# Design review: a nanobody against a Xanthomonas DUF4142 protein

The target is the DUF4142 domain-containing protein of Xanthomonas campestris pv. campestris.

Target sequence: MTPSAIRSTLQALGALSVFHEQERTLAQLAVTKGAVGEVLEFARKMDQAHSAALTDLSRFGPDRSSAQAKSTLAQFETGRKRLDGLHAQEFEREYLQASVISHEKALAVLDAQVSSEPGSSDLGKELKRERDMIAEHLEHARGLKAKRTQTH

Starting nanobody, numbered sequentially along the chain: QVQLVESGGGLVQAGGSLRLACIASGRGFSKYTFAWFRQAPGKEREFVAAISWDDGSTYYGESVKGRFTISRDNAKNTVYLQMNRLKPEDTAVYFCAAELYLIGDVYDEVNYMFWGQGTQVTVSS

Co-folded model of the target and the binder:
């Protein structure tokens, strides 16, 4: 159990590392697709924040070659393929929805890891920081999504 | 944050029935895909059944199709596996698994991030 628990942690960190990389990739796609206004600002924030988080997490040895990390990548690739076929406001709506979903998934993983990791450890501090960041990103995406459904 | 606890296992004679329950604690129950997997001694874990988050579609392993039924009760945050016409070959530890907004193959255990501890089902001949 204890060696298995260590491997489980590194596999979860691997999935989180892929999540950050793929959020960066989706943000770059949003810029390439010509997102404007608040969606563009959100995408630029995602590009910067997740790039930094990817670097910060790397020192903890995420297992990016695990089946869990590969599954995370495959799920993102499916979503990215769908987004790549969209344009203009439909792209922006679906980009925000994809961001809400992916951040909710990452938050669930982070909540579990924060619960299991000593808060005073370097990893515990990093996980808490990332959880707070992801929660803020989620609320930002939800707010932008809500504005669009209120017909502006 | 989501925790899964299985119950309802036990000893039953061949031809009998059991109902397993998986109680999920945490937020967002209705947005999870749930699955049951089982593992017999010395064997790899195999897929039993799943119920999808988005439309409630159900999926079954070939060896249990027609005998087992997966269902969910959102009010009780509980997933059930009704197991009928049990065979000795169904003897295994049964695990509940869950994934938030699962996209992809419901049959593949690697797509599920959250797991319970398992409940033993023993079918005597």
């Amino acid at each position: 159990m204890t060696p298995s628990a260590i491997r489980s942690t590194l596999q979860a960190l691997g999935a989180l590392s892929v999540f950050h990389e793929q959020e960066r990739t989706l943000a770059q796609l949003a810029v390439t697709k010509g997102a404007v206004g608040e969606v563009l600002e959100f995408a630029r924030k995602m590009d910067q924040a997740h790039s930094a988080a990817l670097t910060d997490l790397s020192r903890f040895g995420p297992d990016r070659s695990s089946a869990q990390a590969k599954s995370t990548l495959a799920q993102f690739e499916t979503g990215r393929k769908r987004l790549d076929g969209l344009h203009a406001q439909e792209f922006e709506r679906e980009y925000l929805q994809a961001s809400v979903i992916s951040h909710e998934k990452a938050l669930a993983v982070l909540d579990a890891q924060v619960s299991s990791e000593p808060g005073s450890s370097d990893l515990g501090k990093e996980l808490k920081r990332e959880r707070d960041m992801i929660a803020e990103h989620l609320e930002h995406a939800r707010g932008l999504k809500a504005k669009r459904t209120q017909t502006h | 944050q989501v925790q899964l606890v299985e119950s309802g296992g036990g000893l039953v004679q061949a031809g009998g029935s059991l109902r397993l329950a998986c109680i999920a604690s945490g937020r967002g129950f209705s947005k999870y895909t749930f699955a049951w997997f089982r593992q017999a001694p010395g064997k790899e874990r195999e897929f039993v059944a799943a119920i999808s988050w988005d439309d409630g579609s159900t999926y079954y392993g070939e060896s249990v199709k027609g005998r087992f039924t997966i269902s969910r009760d959102n009010a009780k945050n509980t997933v059930y596996l009704q197991m009928n016409r049990l065979k000795p070959e169904d003897t295994a530890v049964y695990f509940c698994a869950a994934e938030l907004y699962l996209i992809g193959d419901v049959y593949d255990e690697v797509n599920y991030m959250f797991w319970g501890q398992g409940t033993q089902v023993t079918v005597s001949s």

All structures and outcomes described here are computed predictions that no measurement has verified.

## Step 1: L100I+N111S

For the L100I+N111S variant, binding to the target probably deteriorates sharply. In the starting design, which is the first reference, CDR3 Leu100 rests against target Glu104 and Lys105 and hydrogen-bonds to that lysine through its backbone. Asn111, in the same loop, hydrogen-bonds to target Ser71.

Isoleucine branches closer to the backbone and serine has less reach, so either could disturb the fit. The variant has no reliable bound pose to show which, and both mutations are dropped.

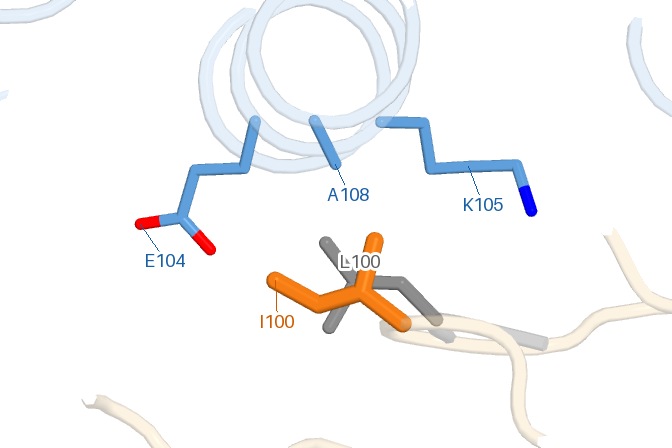
L100I beside target Glu104, Lys105 and Ala108, with the old side chain gray, the new one orange and target residues blue. Dashes in these pictures mark polar contacts in a single prediction; a bond that most other predictions lack is treated as absent in the text.

## Step 2: Y32M+Y101F

Modelling Y32M+Y101F suggests much poorer binding. CDR3 Tyr101 lies against target Ile101, Glu104 and Lys105 and hydrogen-bonds to the glutamate, while CDR1 Tyr32 only grazes target Ala108. Phenylalanine keeps the ring but lacks the hydroxyl, so a lost bond to the acid is a plausible cause. With no dependable model of the complex, Y32M remains a suspect too. The reference stands.

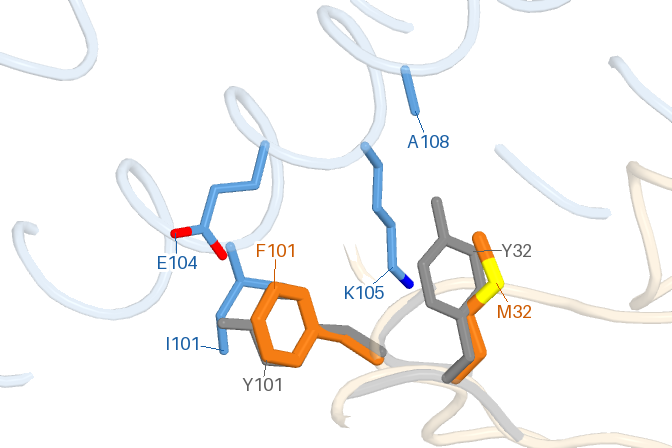
Y101F and Y32M with target Ile101, Glu104, Lys105 and Ala108.

## Step 3: Y32E+N111L

With Y32E+N111L, the binder is expected to bind far less readily. Leucine's side chain cannot replace the hydrogen bond from binder Asn111 to target Ser71, and glutamate puts a charge where binder Tyr32 skims the nonpolar target Ala108. Either might matter, but the variant's placement is too uncertain to tell. Neither is kept.

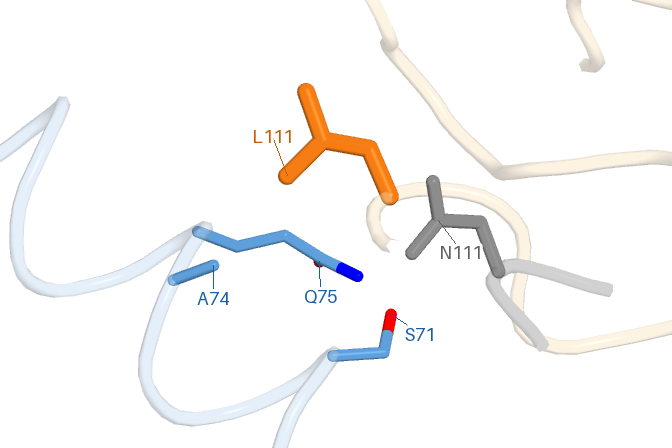
N111L with target Ser71, Ala74 and Gln75.

## Step 4: L102N+N111Q

The predicted effect of L102N+N111Q on binding is strongly negative. CDR3 Leu102 makes only glancing contact with target Gln75 and Lys105, so any cost of making it polar may lie in the shape of the loop. Glutamine keeps the amide of binder Asn111 but lengthens it, perhaps misaligning it with target Ser71. No trustworthy pose emerges, and the reference is unchanged.

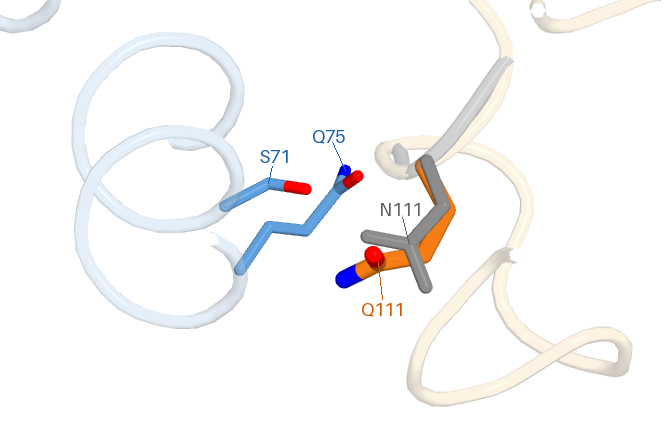
N111Q laid onto the reference pose, with target Ser71 and Gln75.

## Step 5: R27H+Y32M

In mutant R27H+Y32M, predicted binding is greatly diminished. Both CDR1 residues are peripheral: Arg27 just reaches target Asp111, and Tyr32 just reaches target Ala108. Such faint contacts do not explain why the variant lacks a convincing pose. Both mutations are discarded.

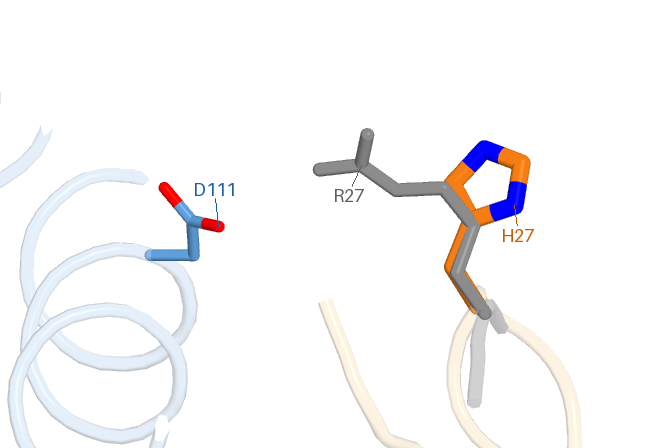
R27H with target Asp111.

## Step 6: E99Y+L100E

For the E99Y+L100E variant, binding probably weakens severely. CDR3 Glu99 forms a salt bridge with target Lys105, which tyrosine cannot reproduce. The new glutamate replaces binder Leu100 next to target Glu104, where two acids could repel. Shifting the negative charge along by one residue may therefore cost twice, although there is no reliable pose to confirm it. The reference stays.

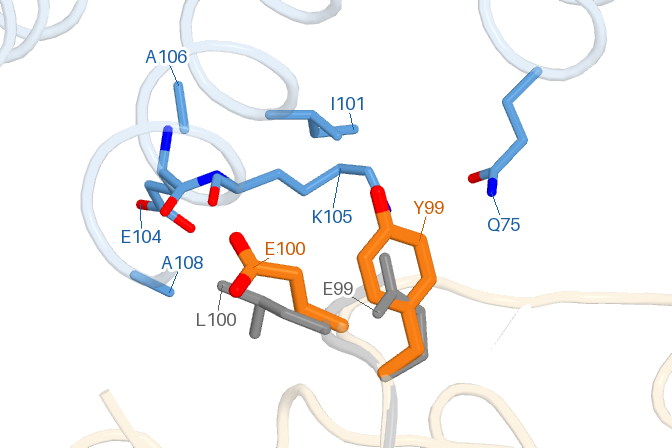
E99Y and L100E laid onto the reference pose, with target Gln75, Ile101, Glu104, Lys105 and Ala108.

## Step 7: Y32F+L100H

Modelling Y32F+L100H points to much poorer binding. Binder Tyr32, at the edge of target Ala108, loses only its hydroxyl. Binder Leu100 becomes a polar ring, which may sit less well along the hydrocarbon stems of target Glu104 and Lys105. The variant cannot be placed with confidence, so the blame is unresolved and neither mutation is retained.

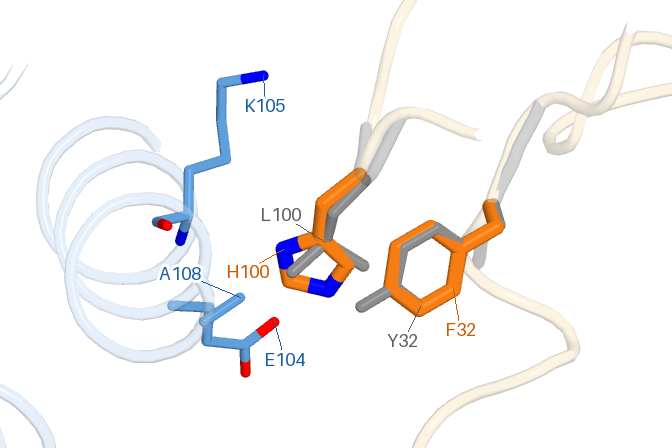
L100H and Y32F laid onto the reference pose, with target Glu104, Lys105 and Ala108.

## Step 8: L100M+V110A

With L100M+V110A, the binder is predicted to bind about as before. In CDR3, Met100 still lies against target Glu104 and Lys105, though without the backbone hydrogen bond, and Ala110 keeps valine's contact with target Ala67. A flexible, nonpolar side chain seems an acceptable substitute for leucine.

Other changes may offset one another. Binder Lys31 gains a salt bridge to target Glu104 but approaches the like-charged target Arg142. Binder Phe114 picks up target Val109, while binder Ile103 loses its hold on target Gln75. The starting design remains the reference.

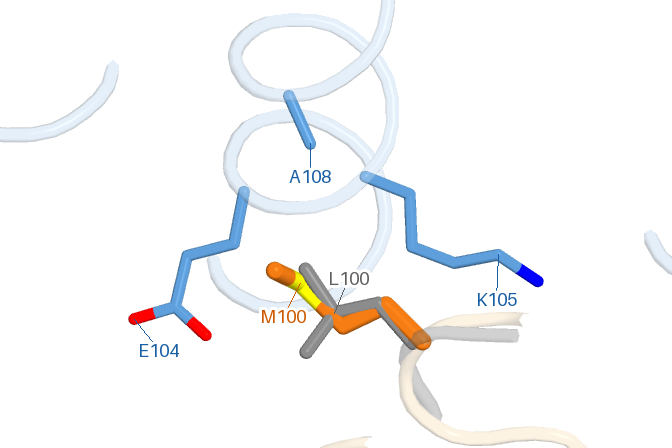
L100M with target Glu104, Lys105 and Ala108.

## Step 9: N111F+F114W

The computed effect of N111F+F114W on binding is positive. At binder position 111, the hydrogen bond to target Ser71 gives way to a ring lying against target Ala74 and Gln75. Further along CDR3, Trp114 meets target Val109 where phenylalanine met target Ala108.

Binder Glu99 now touches and hydrogen-bonds to target Gln75, and the backbone of binder Val110 takes over as partner to target Ser71. Binder Leu100, Tyr101 and Ile103 each lose some packing. A broad aromatic face plausibly suits the helix surface around a small alanine, but the two mutations share the credit. This variant becomes the reference.

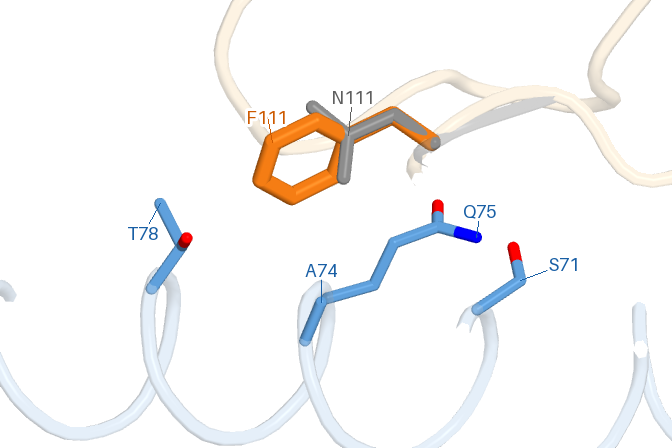
N111F with target Ser71, Ala74, Gln75 and Thr78, the previous binder laid onto the new pose.

## Step 10: V110N+M113H

In mutant V110N+M113H, modelled binding is greatly reduced. In the reference, CDR3 Val110 leans on target Lys70 and bonds through its backbone to target Ser71, while CDR3 Met113 contacts target Gln68. Both replacements are more polar and may be costlier to bury against this helix. No dependable pose is available to test that idea, and both are dropped.

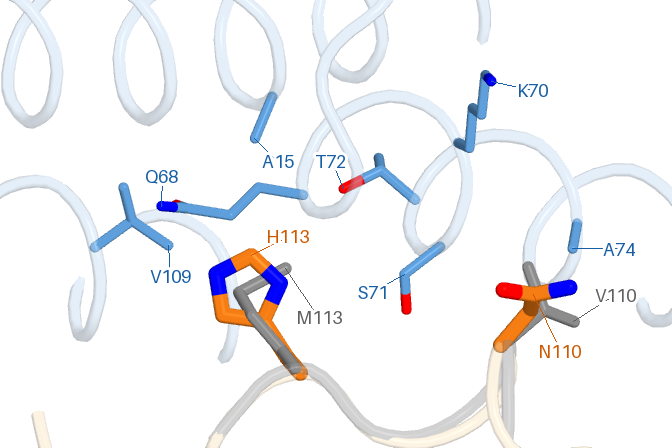
V110N and M113H laid onto the reference pose, with target Gln68, Lys70, Ser71, Thr72, Ala74 and Val109.

## Step 11: Y101W+I103L

For the Y101W+I103L variant, binding probably persists about unchanged. Binder Trp101 retains contact with target Ile101 and hydrogen bonds to target Glu104 and Lys105, though it loses packing against the glutamate. Its indole can donate a hydrogen bond, unlike the phenylalanine of step 2, which suggests that a donor is useful here.

CDR3 Leu103 stays against target Thr78 but loses the backbone bond to target Gln75, and binder Val110 gains contact with target Ala74. The step 9 design remains the reference.

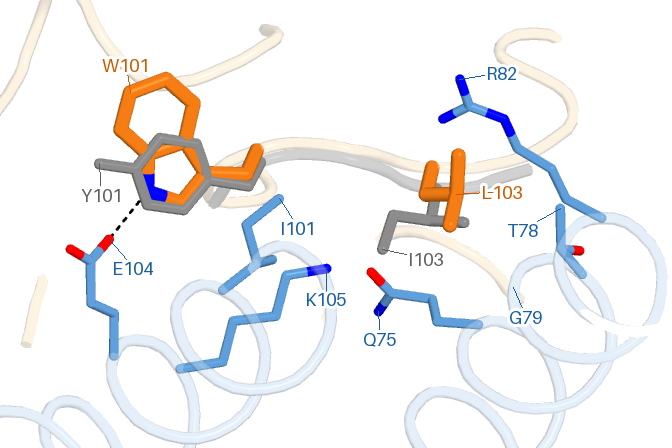
Y101W and I103L with target Gln75, Thr78, Ile101, Glu104 and Lys105.

## Step 12: G28R+E99D

Modelling G28R+E99D suggests better binding. CDR1 Gly28 has no lasting contact, whereas arginine reaches target Glu104 to form a salt bridge, despite the nearby positive charge of target Arg142. Binder Asp99 gives up packing against target Gln75 but keeps the hydrogen bond to it and the salt bridge to target Lys105.

Binder Phe111 adds a backbone bond to target Gln75 and binder Val110 meets target Ala74, while binder Tyr101 loses its backbone bond to target Lys105. The gain could come from the new charge pair, from a closer fit around the shorter acid, or from both. Both mutations enter the reference.

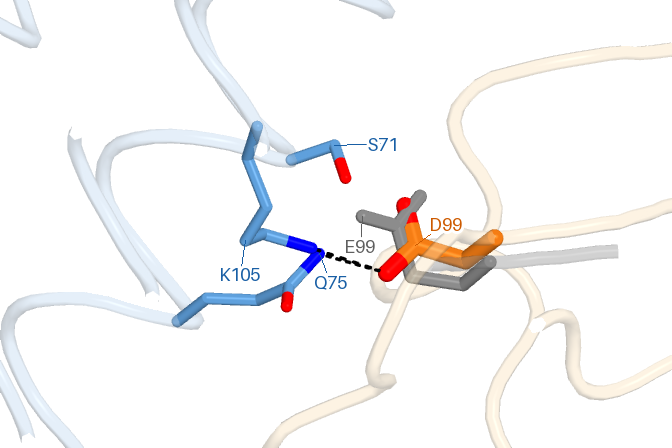
E99D with target Ser71, Gln75 and Lys105.

## Step 13: L100I+F111L

With L100I+F111L, the binder is expected to bind much less readily. Binder Ile100 keeps its contacts with target Lys105 and adds target Ala108. Binder Leu111 still touches target Ala74 and makes backbone bonds to target Ser71 and Gln75, but no longer lies against the glutamine.

Binder Arg28 moves away from target Glu104 and Arg142, and binder Val110 loses its bond to target Ser71. New contacts, including a salt bridge from binder Arg27 to target Asp111, apparently do not compensate. Losing the ring may be costly, but L100I also features in the decline at step 1. Neither is kept.

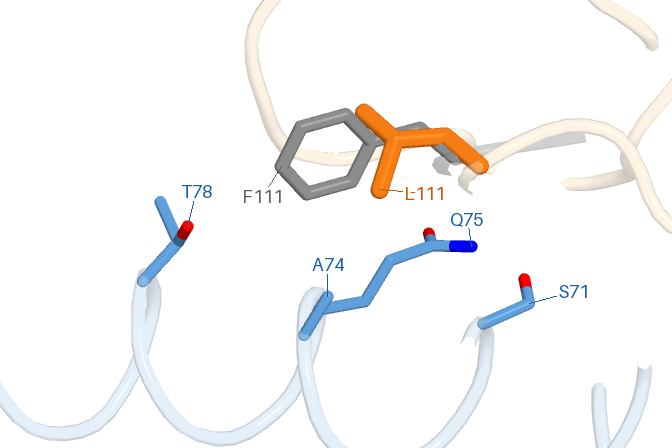
F111L with target Ser71, Ala74, Gln75 and Thr78.

## Step 14: V110T+Y112L

The predicted effect of V110T+Y112L on binding is strongly negative. Binder Thr110 preserves valine's contacts with target Lys70 and Ser71 but loses target Ala74. CDR3 position 112 only brushes target Ser71, before and after. Elsewhere, binder Gln1, Arg27 and Phe111 actually gain polar interactions, so the contacts explain the size of the loss poorly. Binder Tyr112 might instead support the loop from within. The reference holds.

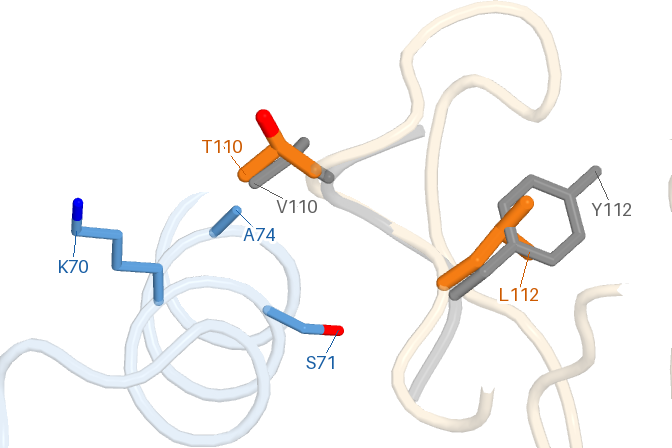
V110T and Y112L with target Lys70, Ser71 and Ala74.

## Step 15: K31R+W114F

In mutant K31R+W114F, predicted binding is enhanced. The restored binder Phe114 sits against target Ala108 and Ala112, while target Val109, previously met by tryptophan, now contacts binder Met113. The smaller ring may let both side chains share this nonpolar patch, which also hints that N111F was the useful half of step 9.

CDR1 position 31 has no persistent contact as lysine or arginine, though an indirect contribution cannot be excluded. Both mutations are carried forward.

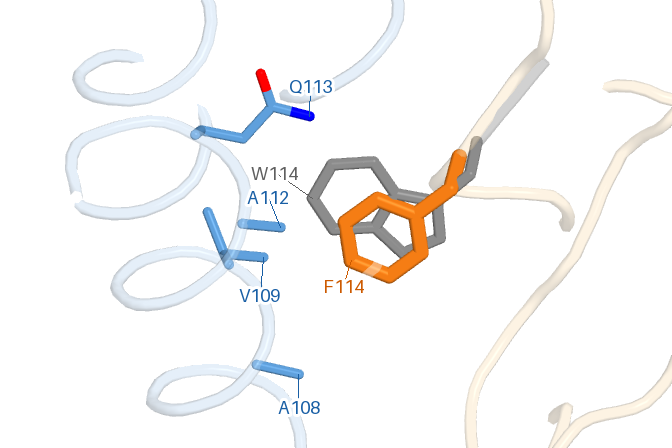
W114F with target Ala108, Val109, Ala112 and Gln113.

## Step 16: Y32F+F111G

For the Y32F+F111G variant, binding probably deteriorates greatly. Glycine removes the binder ring that covers target Ala74 and Gln75 and makes CDR3 more flexible. That seems a likelier cause than removing a hydroxyl near target Ala108, but every variant altering binder Tyr32 has also fared badly. No credible pose results, and the reference is unchanged.

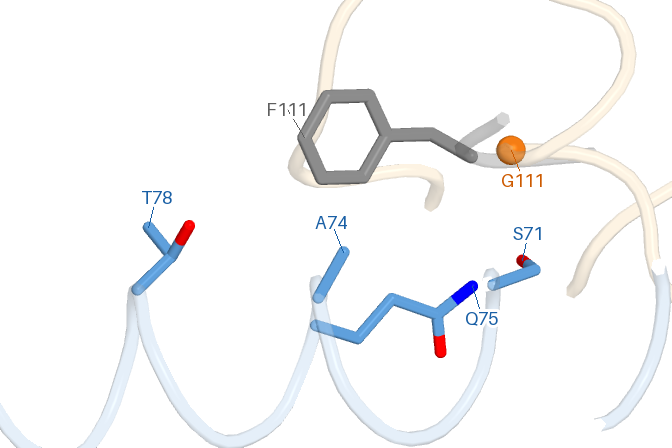
F111G with target Ser71, Ala74, Gln75 and Thr78.

## Step 17: M113T+F114M

Modelling M113T+F114M suggests far poorer binding. Binder Met113 spans target Gln68, Thr72 and Val109, whereas the shorter threonine merely skims target Ser71 and Gln75. Binder Met114 finds no stable contact to replace those of the ring with target Ala108 and Ala112.

Binder Arg31 gains a salt bridge to target Glu104 as binder Leu100 loses contact with that residue. The lost packing probably outweighs the added charge pair, and both mutations are rejected.

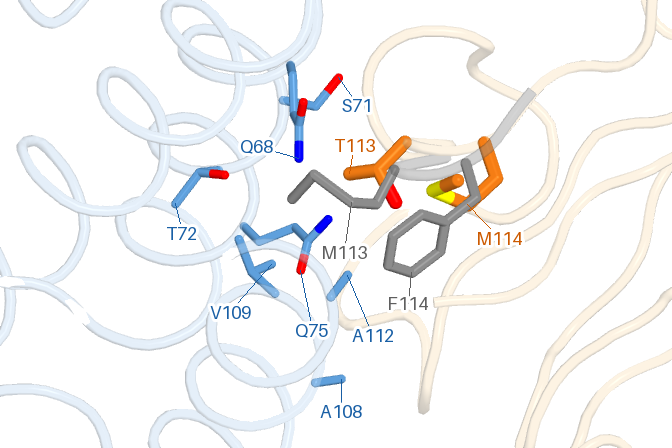
M113T and F114M with target Gln68, Thr72, Ala108, Val109 and Ala112.

## The resulting design: G28R+K31R+E99D+N111F

The best design is the reference from step 15. It is predicted to bind far better than the start, and its interface is modelled with confidence.

Final sequence: QVQLVESGGGLVQAGGSLRLACIASGRRFSRYTFAWFRQAPGKEREFVAAISWDDGSTYYGESVKGRFTISRDNAKNTVYLQMNRLKPEDTAVYFCAADLYLIGDVYDEVFYMFWGQGTQVTVSS

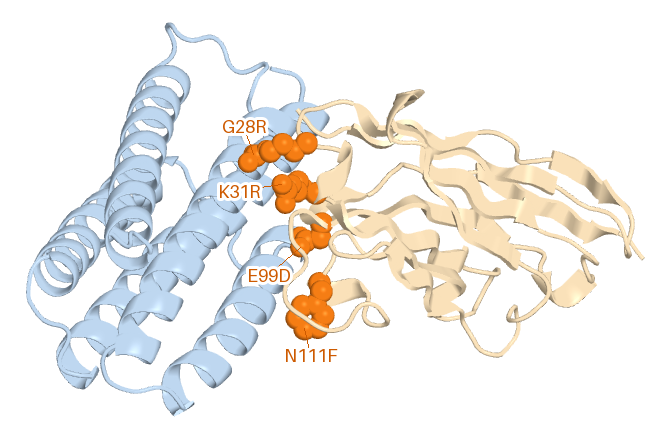
The whole final complex, with the target pale blue, the binder pale orange and the G28R, K31R, E99D and N111F side chains as orange spheres.

## What this target wants from a binder

The predictions favor a CDR3 that spans two helical stretches of the target, Gln68 to Thr78 and Ile101 to Ala112. On the first, they favor an aromatic binder Phe111 over target Ala74 and Gln75, with a small nonpolar residue at binder position 110. A long, flexible Met113 on the binder links the two stretches, and its neighbour Phe114 covers target Ala108 and Ala112.

Around the target's charges, the favored binder has a short acid at position 99 for target Lys105 and Gln75, and leucine at 100, with methionine apparently tolerated. Binder position 101 suits an aromatic hydrogen-bond donor, tyrosine or tryptophan, facing target Glu104. CDR1 Arg28 can pair with the same glutamate.

The predictions discourage polar or beta-branched residues at binder position 100, polar ones at 110 and 113, and loss of the rings at 111 and 114. Binder Tyr32, Leu102 and Tyr112 deserve caution despite their slight contacts, and an added salt bridge does not appear to make up for lost packing. Every step changes two residues, so these preferences for single positions remain inferences.